User: The target is the integrase DNA-binding domain-containing protein from Orientia tsutsugamushi, possibly just one domain of it.

Target sequence: MESISLKLTNRLLRKIKIPNEGTLIIHDEGEAKLKVKVSCTERKILSFEKKFRKEGIKIKIGEFPDLSIKEARKKAKELEN

Starting antibody Fv, with heavy (HC) and light (LC) chains each numbered sequentially: VH: EVQLQQSGAELVKAGASVKLSCPASGLTIRRHYMHWVKQRPEQGLEWIGRIDVRSGSTKFDPKFQGKATITADTSSNTAYLQLSSLTSEDTAVYYCARDEDGSMAYWGQGTTLTVSS VL: DIQMTQSSSSFSVSLGDRVTITCKATEDVEGEVAWYQQKPGSAPRLLISGATTLQTGVPSRFSGSGSGKDYTLSITSLQTEDVATYYCQQYDNFPYTFGGGTKLEIK

Structure prediction before any mutation:
Amino acid sequence: MESISLKLTNRLLRKIKIPNEGTLIIHDEGEAKLKVKVSCTERKILSFEKKFRKEGIKIKIGEFPDLSIKEARKKAKELEN
Amino acid sequence: EVQLQQSGAELVKAGASVKLSCPASGLTIRRHYMHWVKQRPEQGLEWIGRIDVRSGSTKFDPKFQGKATITADTSSNTAYLQLSSLTSEDTAVYYCARDEDGSMAYWGQGTTLTVSS
Amino acid sequence: DIQMTQSSSSFSVSLGDRVTITCKATEDVEGEVAWYQQKPGSAPRLLISGATTLQTGVPSRFSGSGSGKDYTLSITSLQTEDVATYYCQQYDNFPYTFGGGTKLEIK
């Protein structure tokens, strides 16, 4: 499992190289608790992840491109609050 | 040759519903988004919404929520726009278009809808 | 919603002119801007995608530029067939939105 941090944009996700196996995790520099999983099956799942009392809370927000990055950040901010 | 051959002009009474079709030839819609765009006489372009033809998932401009329904049929390679509760405000040319990476690269010729009282 | 504003609704132009059409977004749209040409009685034609990418079959006298909120379409050496209405459109966030259009008219 490979993980990187980048500012997510719609263009980045359209052009990202699909991993040969497993998943690539991208942590959004624009919204710290937003991430995307890019699978070797070409799916791009957007999720919110937060630690609460050393326990990971992970919520699927949606899938790109049906969910835009601006929509995903908005949903992540709403879940944070 | 790639073509989106929209259905012919429609004259429909206010209060009724209409379903416009956008059959495609020379290209598939199966793995694409199909958009619908409204243009009232001598006015600009308004995005209505789009459908992910693979999943059936739709997105709409809020102004068309409850007014417009977008569907697609992969077996006939056709996208559809249904408009309900028609008023004179719905008199317009309606375009379908196929998405290419977010922009609309292929356009139908448009269907003129006239709503009479 | 992101609004796209084209400040001029029309320009009077002469053949051979360099024409610049501007479009301003209410939010940063990350270069997710398309430009369309529409002639009377016809569907729009995609000219530029991604703010700068010229589409196949579009003459090289067309170009796009801009970033953030501010985008331009330029036509060098205007030809008669370039007389049309031009629309910008953002596709960075839903709903997708068009500018109001800019019509070119020959003097």

Expert: Every structure and every judgment about binding here comes from computation, not experiment.

User: What happens with LC Glu27 to Leu together with LC Phe94 to Tyr?

Expert: This candidate ranks about the same, so the starting design remains the parent. LC Glu27 only grazes target Lys70, and Leu makes no lasting contact. LC Phe94 rests against target Ser68, whereas Tyr brushes Pro65, Asp66, Ser68 and Glu71. HC Tyr33 and HC Arg50 gain hydrogen bonds to the target's Asp66 backbone, with no net benefit.

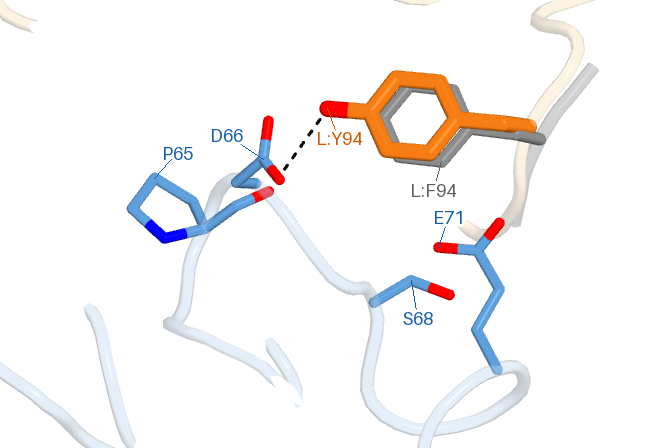
LC Phe94 to Tyr near target Pro65, Asp66, Ser68 and Glu71, with the old side chain gray, the new one orange and the target blue. The close-ups each come from a single predicted structure, whose polar contacts are dashed; the description keeps to bonds found in a majority of the models.

User: What about LC Asn93 to His?

Expert: It ranks far worse. In the parent, LC Asn93 hydrogen-bonds to target Ser68 and lies against Lys70. With His, the model finds no reliable binding arrangement, so I can only infer that the bulkier ring fits this spot poorly.

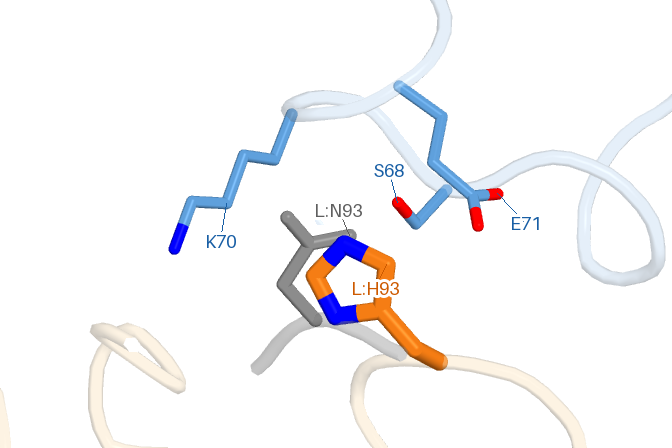
LC Asn93 to His, with target Ser68, Lys70 and Glu71.

User: And LC Asn93 to Ser?

Expert: That is expected to hurt, and the antibody's placement is uncertain. Ser can form hydrogen bonds, but may be too short to reach target Ser68 while staying against Lys70.

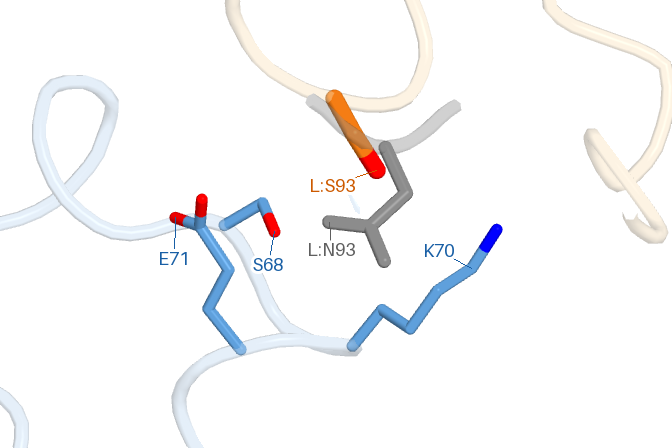
LC Asn93 to Ser beside target Ser68, Lys70 and Glu71.

User: How does HC Val53 to Asp with LC Asn93 to Pro fare?

Expert: The pair is less likely to bind, by the model, and yields no dependable structure of the complex. HC Val53 has no stable target contact to lose. Pro lacks the side-chain amide that bonds to target Ser68 and constrains the loop, but either mutation could be responsible.

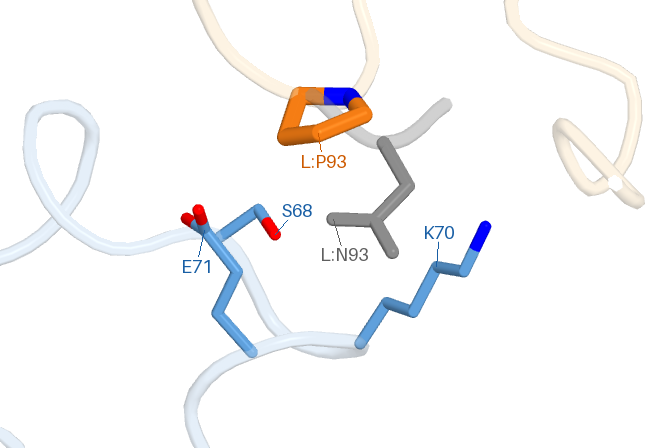
LC Asn93 to Pro, with target Ser68, Lys70 and Glu71.

User: What does HC Arg50 to Asn do?

Expert: It ranks worse. HC Arg50, in CDR-H2, forms a salt bridge with target Asp66. The shorter, neutral Asn cannot supply that charge pairing, which may be why the model no longer docks the antibody with confidence.

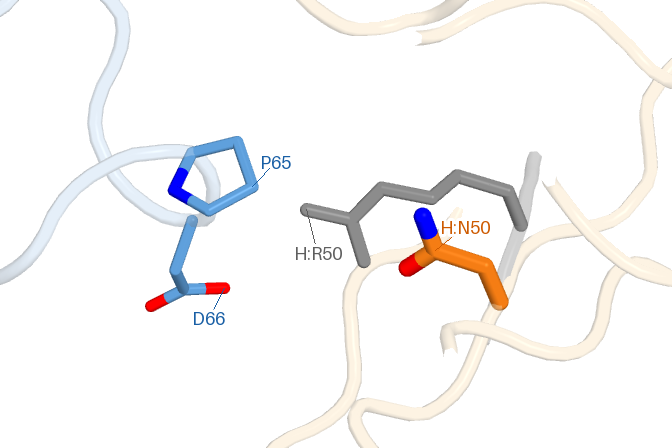
HC Arg50 to Asn near target Pro65 and Asp66.

User: And HC Ser57 to Asp?

Expert: This is expected to be a much weaker binder, with no trustworthy placement on the target. The parent's Ser hydrogen-bonds to target Asp66. Asp would put a negative charge beside that carboxylate, probably trading attraction for repulsion.

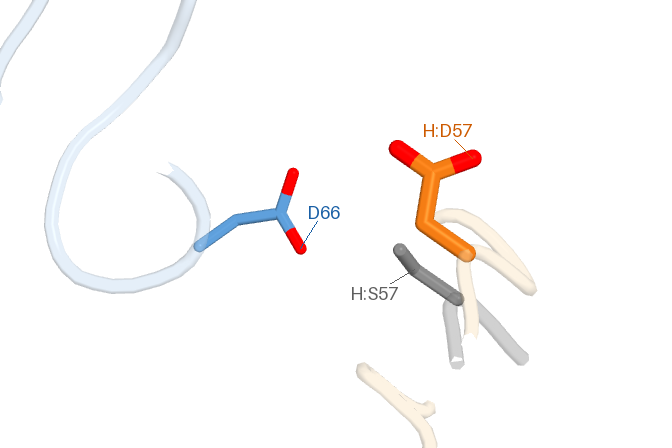
HC Ser57 to Asp, with target Asp66.

User: What about LC Asn93 to Asp?

Expert: It ranks better and becomes the parent. Asp keeps the hydrogen bond to target Ser68 and the packing against Lys70. It has nearly the shape of Asn, unlike His, Ser or Pro, and its charge may suit the positive Lys70. The like charge of nearby target Glu71 is apparently tolerated.

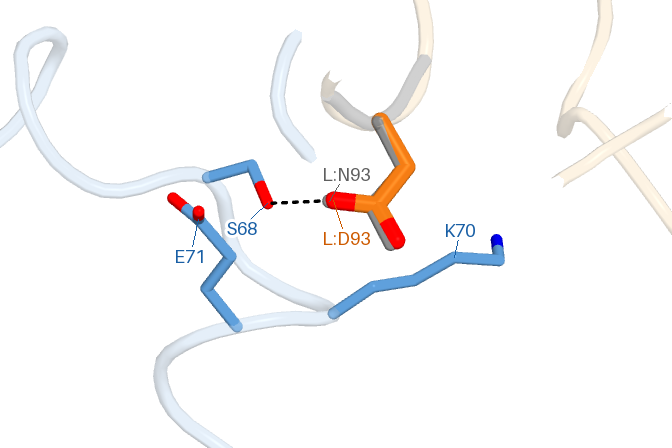
LC Asn93 to Asp alongside target Ser68, Lys70 and Glu71.

User: How does HC Lys59 to Arg compare with that parent?

Expert: It is expected to help, and is carried forward. Both side chains hydrogen-bond to the target's Asp66 backbone and form a salt bridge with Glu71, so the contacts alone do not explain the gain. Arginine's broad guanidinium group may span these partners more comfortably.

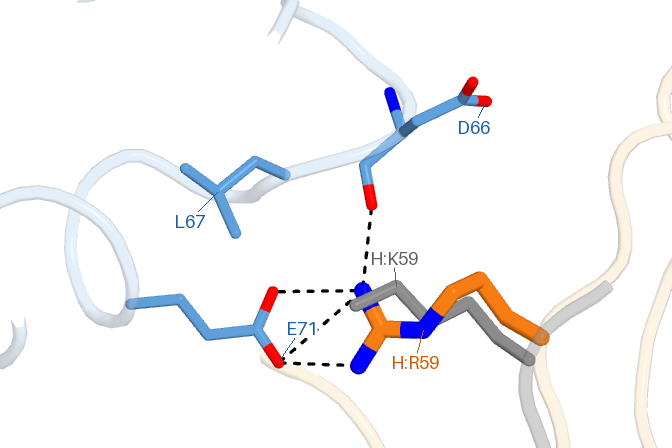
HC Lys59 to Arg, with target Asp66, Leu67 and Glu71.

User: What comes of HC Val53 to Ala plus HC Asp99 to Glu?

Expert: This candidate is more likely to bind, by the model, and the parent now includes both mutations. Neither position holds a steady contact with the target, before or after. An unfavorable approach between HC Asp52 and target Asp66 disappears, so the benefit may be indirect, and neither mutation can be credited alone.

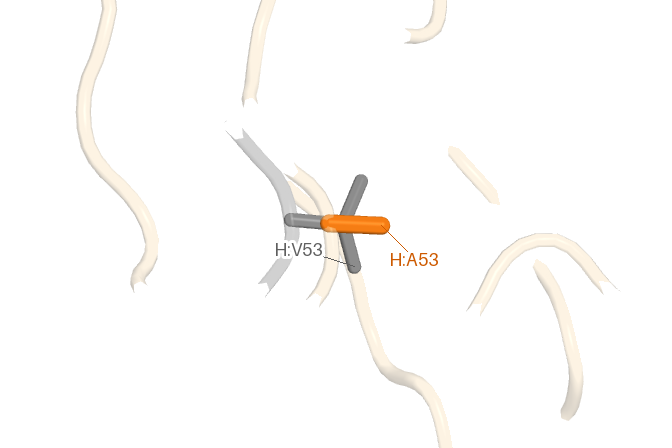
HC Val53 to Ala, with no target residue close enough to draw.

User: What about LC Gly50 to Asp with LC Phe94 to Ser?

Expert: Together they rank far worse. LC Gly50 hydrogen-bonds through its backbone to target Arg11; Asp instead lies against Arg11 and forms salt bridges with it and Arg14. Meanwhile, LC Glu32 swaps its salt bridge with Arg11 for a hydrogen bond to that residue's backbone. Ser at LC position 94 loses the ring's packing on target Ser68 and Glu71.

Elsewhere, LC Ile2 leaves target Lys70, LC Glu27 pairs with that lysine, and HC Tyr33 bonds to the target's Asp66 backbone. The new polar contacts apparently do not offset the losses, though the two mutations' effects cannot be separated.

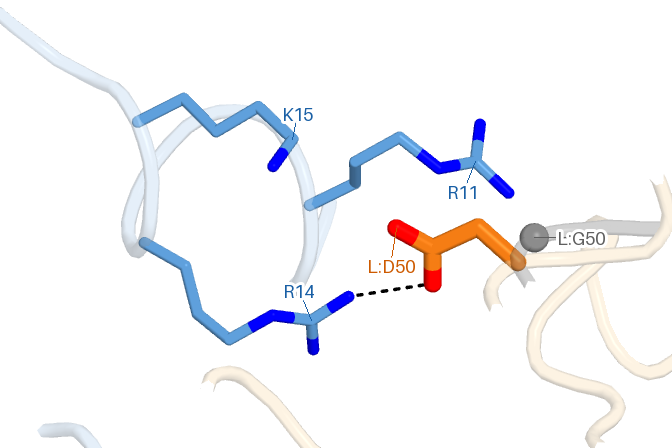
LC Gly50 to Asp near target Arg11, Arg14 and Lys15.

User: And HC Asp101 to Ser?

Expert: The result is expected to be a weaker binder. In the parent, this CDR-H3 Asp forms salt bridges with Arg14 and Lys15 on a target helix, whereas neutral Ser only skims Arg14. HC Tyr33 gains a hydrogen bond to target Asp66, but HC Asp52 again approaches that like charge. The lost charge pairing is the likeliest cause.

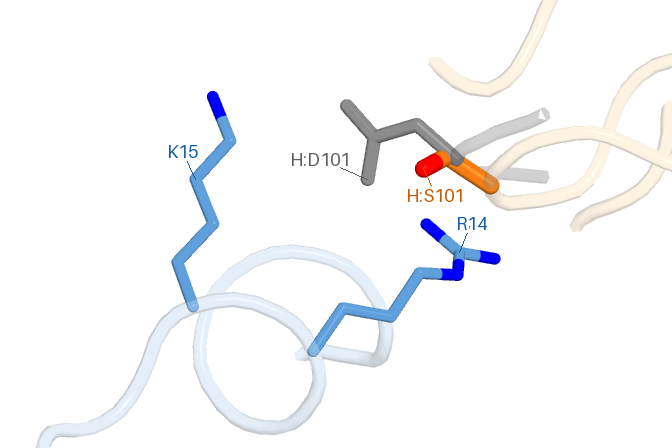
HC Asp101 to Ser, with target Arg14 and Lys15.

User: What does LC Glu32 to Tyr do?

Expert: It is expected to hurt badly. LC Glu32, in CDR-L1, makes salt bridges with target Arg11 and Arg14. Tyr removes the charge and adds bulk, which plausibly explains why no convincing complex emerges.

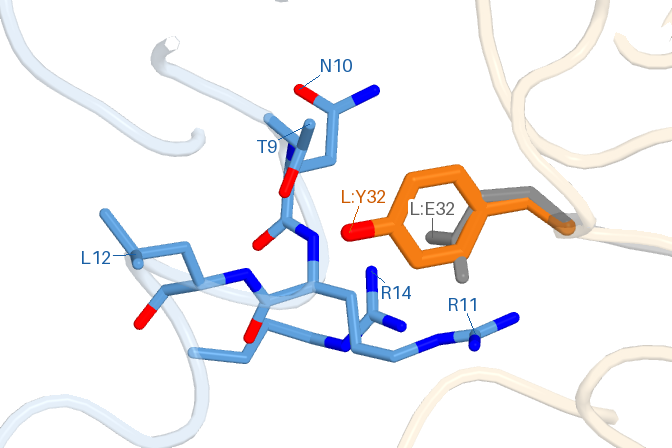
LC Glu32 to Tyr overlaid on the parent's pose, near target Asn10, Arg11 and Arg14.

User: And LC Glu32 to Asp?

Expert: It ranks worse, although Asp keeps the salt bridges with target Arg11 and Arg14, and LC Tyr91 gains packing against Arg14. The contacts offer no clear explanation. Perhaps the shorter side chain reaches the arginines with poorer geometry.

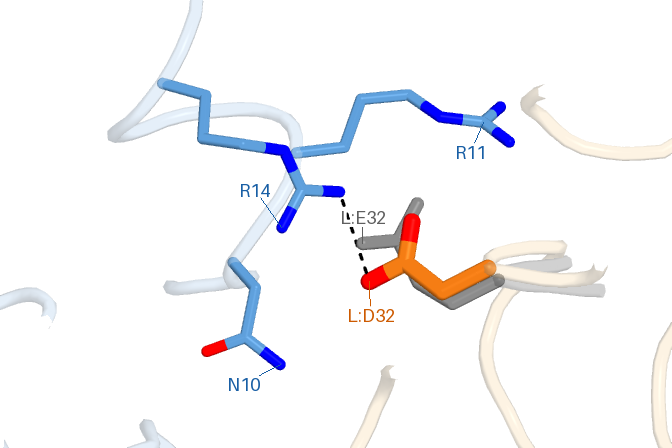
LC Glu32 to Asp, with target Asn10, Arg11 and Arg14.

User: What if LC Glu32 to Tyr is combined with LC Asp93 to Asn?

Expert: That candidate is far less likely to bind, by the model, and its position on the target is unresolved. It gives up the charge facing target Arg11 and Arg14 and reverses the earlier gain beside Ser68 and Lys70. Tyr alone is already very damaging, so the reversal's share is unclear.

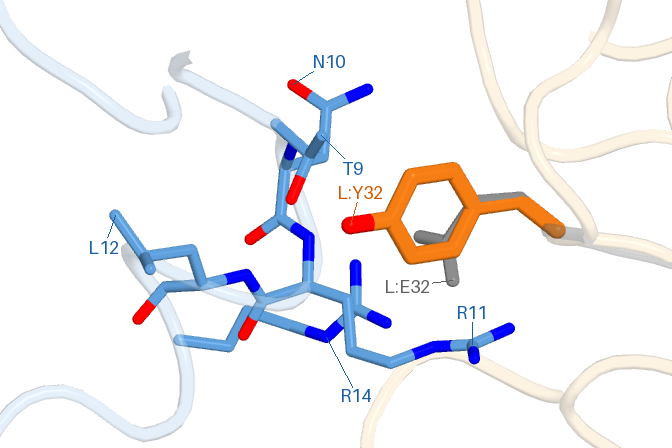
LC Glu32 to Tyr superimposed on the parent's pose, with target Asn10, Arg11 and Arg14.

User: How about HC Arg59 to Lys with HC Asp101 to Tyr?

Expert: This ranks far worse, without a credible docked structure. Lys restores the less favored residue facing target Asp66 and Glu71, while Tyr removes the acid that pairs with target Arg14 and Lys15. Both may contribute.

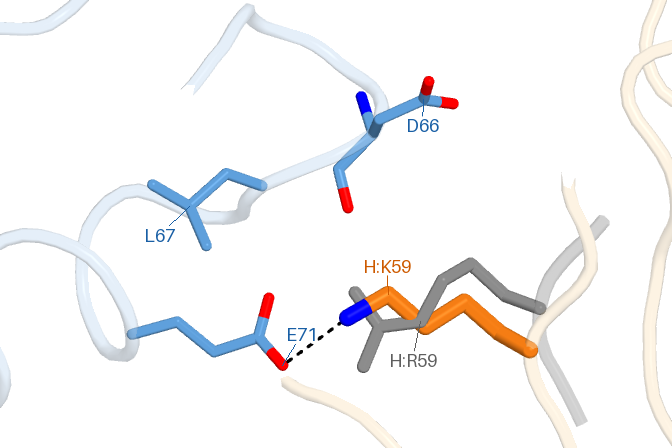
HC Arg59 to Lys beside target Asp66, Leu67 and Glu71.

User: Which design comes out best overall?

Expert: The one carrying LC Asn93 to Asp, HC Lys59 to Arg, HC Val53 to Ala and HC Asp99 to Glu. It ranks far better than the start, and its predicted interface is moderately confident.

Its sequence is: VH: EVQLQQSGAELVKAGASVKLSCPASGLTIRRHYMHWVKQRPEQGLEWIGRIDARSGSTRFDPKFQGKATITADTSSNTAYLQLSSLTSEDTAVYYCAREEDGSMAYWGQGTTLTVSS VL: DIQMTQSSSSFSVSLGDRVTITCKATEDVEGEVAWYQQKPGSAPRLLISGATTLQTGVPSRFSGSGSGKDYTLSITSLQTEDVATYYCQQYDDFPYTFGGGTKLEIK

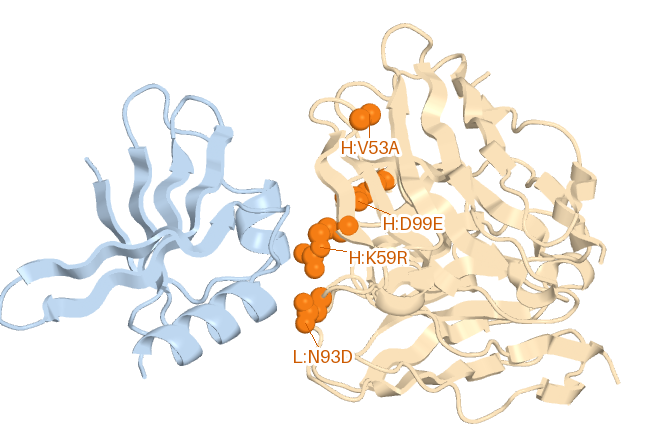
The whole final complex, with the target pale blue, the binder pale orange and side chains that differ from the start as orange spheres.

User: What does this target want from a binder?

Expert: The predictions favor acids facing its basic helix: Glu at LC position 32 for target Arg11 and Arg14, and Asp at HC position 101 for target Arg14 and Lys15. Around target Ser68 and Lys70, they favor Asp at LC position 93. Untested but also in contact are LC Asp92, with target Asn10 and Lys70, and LC Glu30, with target Lys7.

The target's stretch from Pro65 to Glu71 also calls for hydrogen-bond donors and positive charge: HC Ser57, HC Arg59 and HC Arg50, which in the best design bonds to the Pro65 backbone. Keeping LC Gly50 and an aromatic ring at LC position 94 looks prudent, though the evidence comes from paired mutations.

The predictions disfavor an acid beside target Asp66, neutral replacements for the acids facing the basic helix, a shorter acid at LC position 32, and a departure from the Asn or Asp shape at LC position 93. New salt bridges alone do not guarantee a better ranking.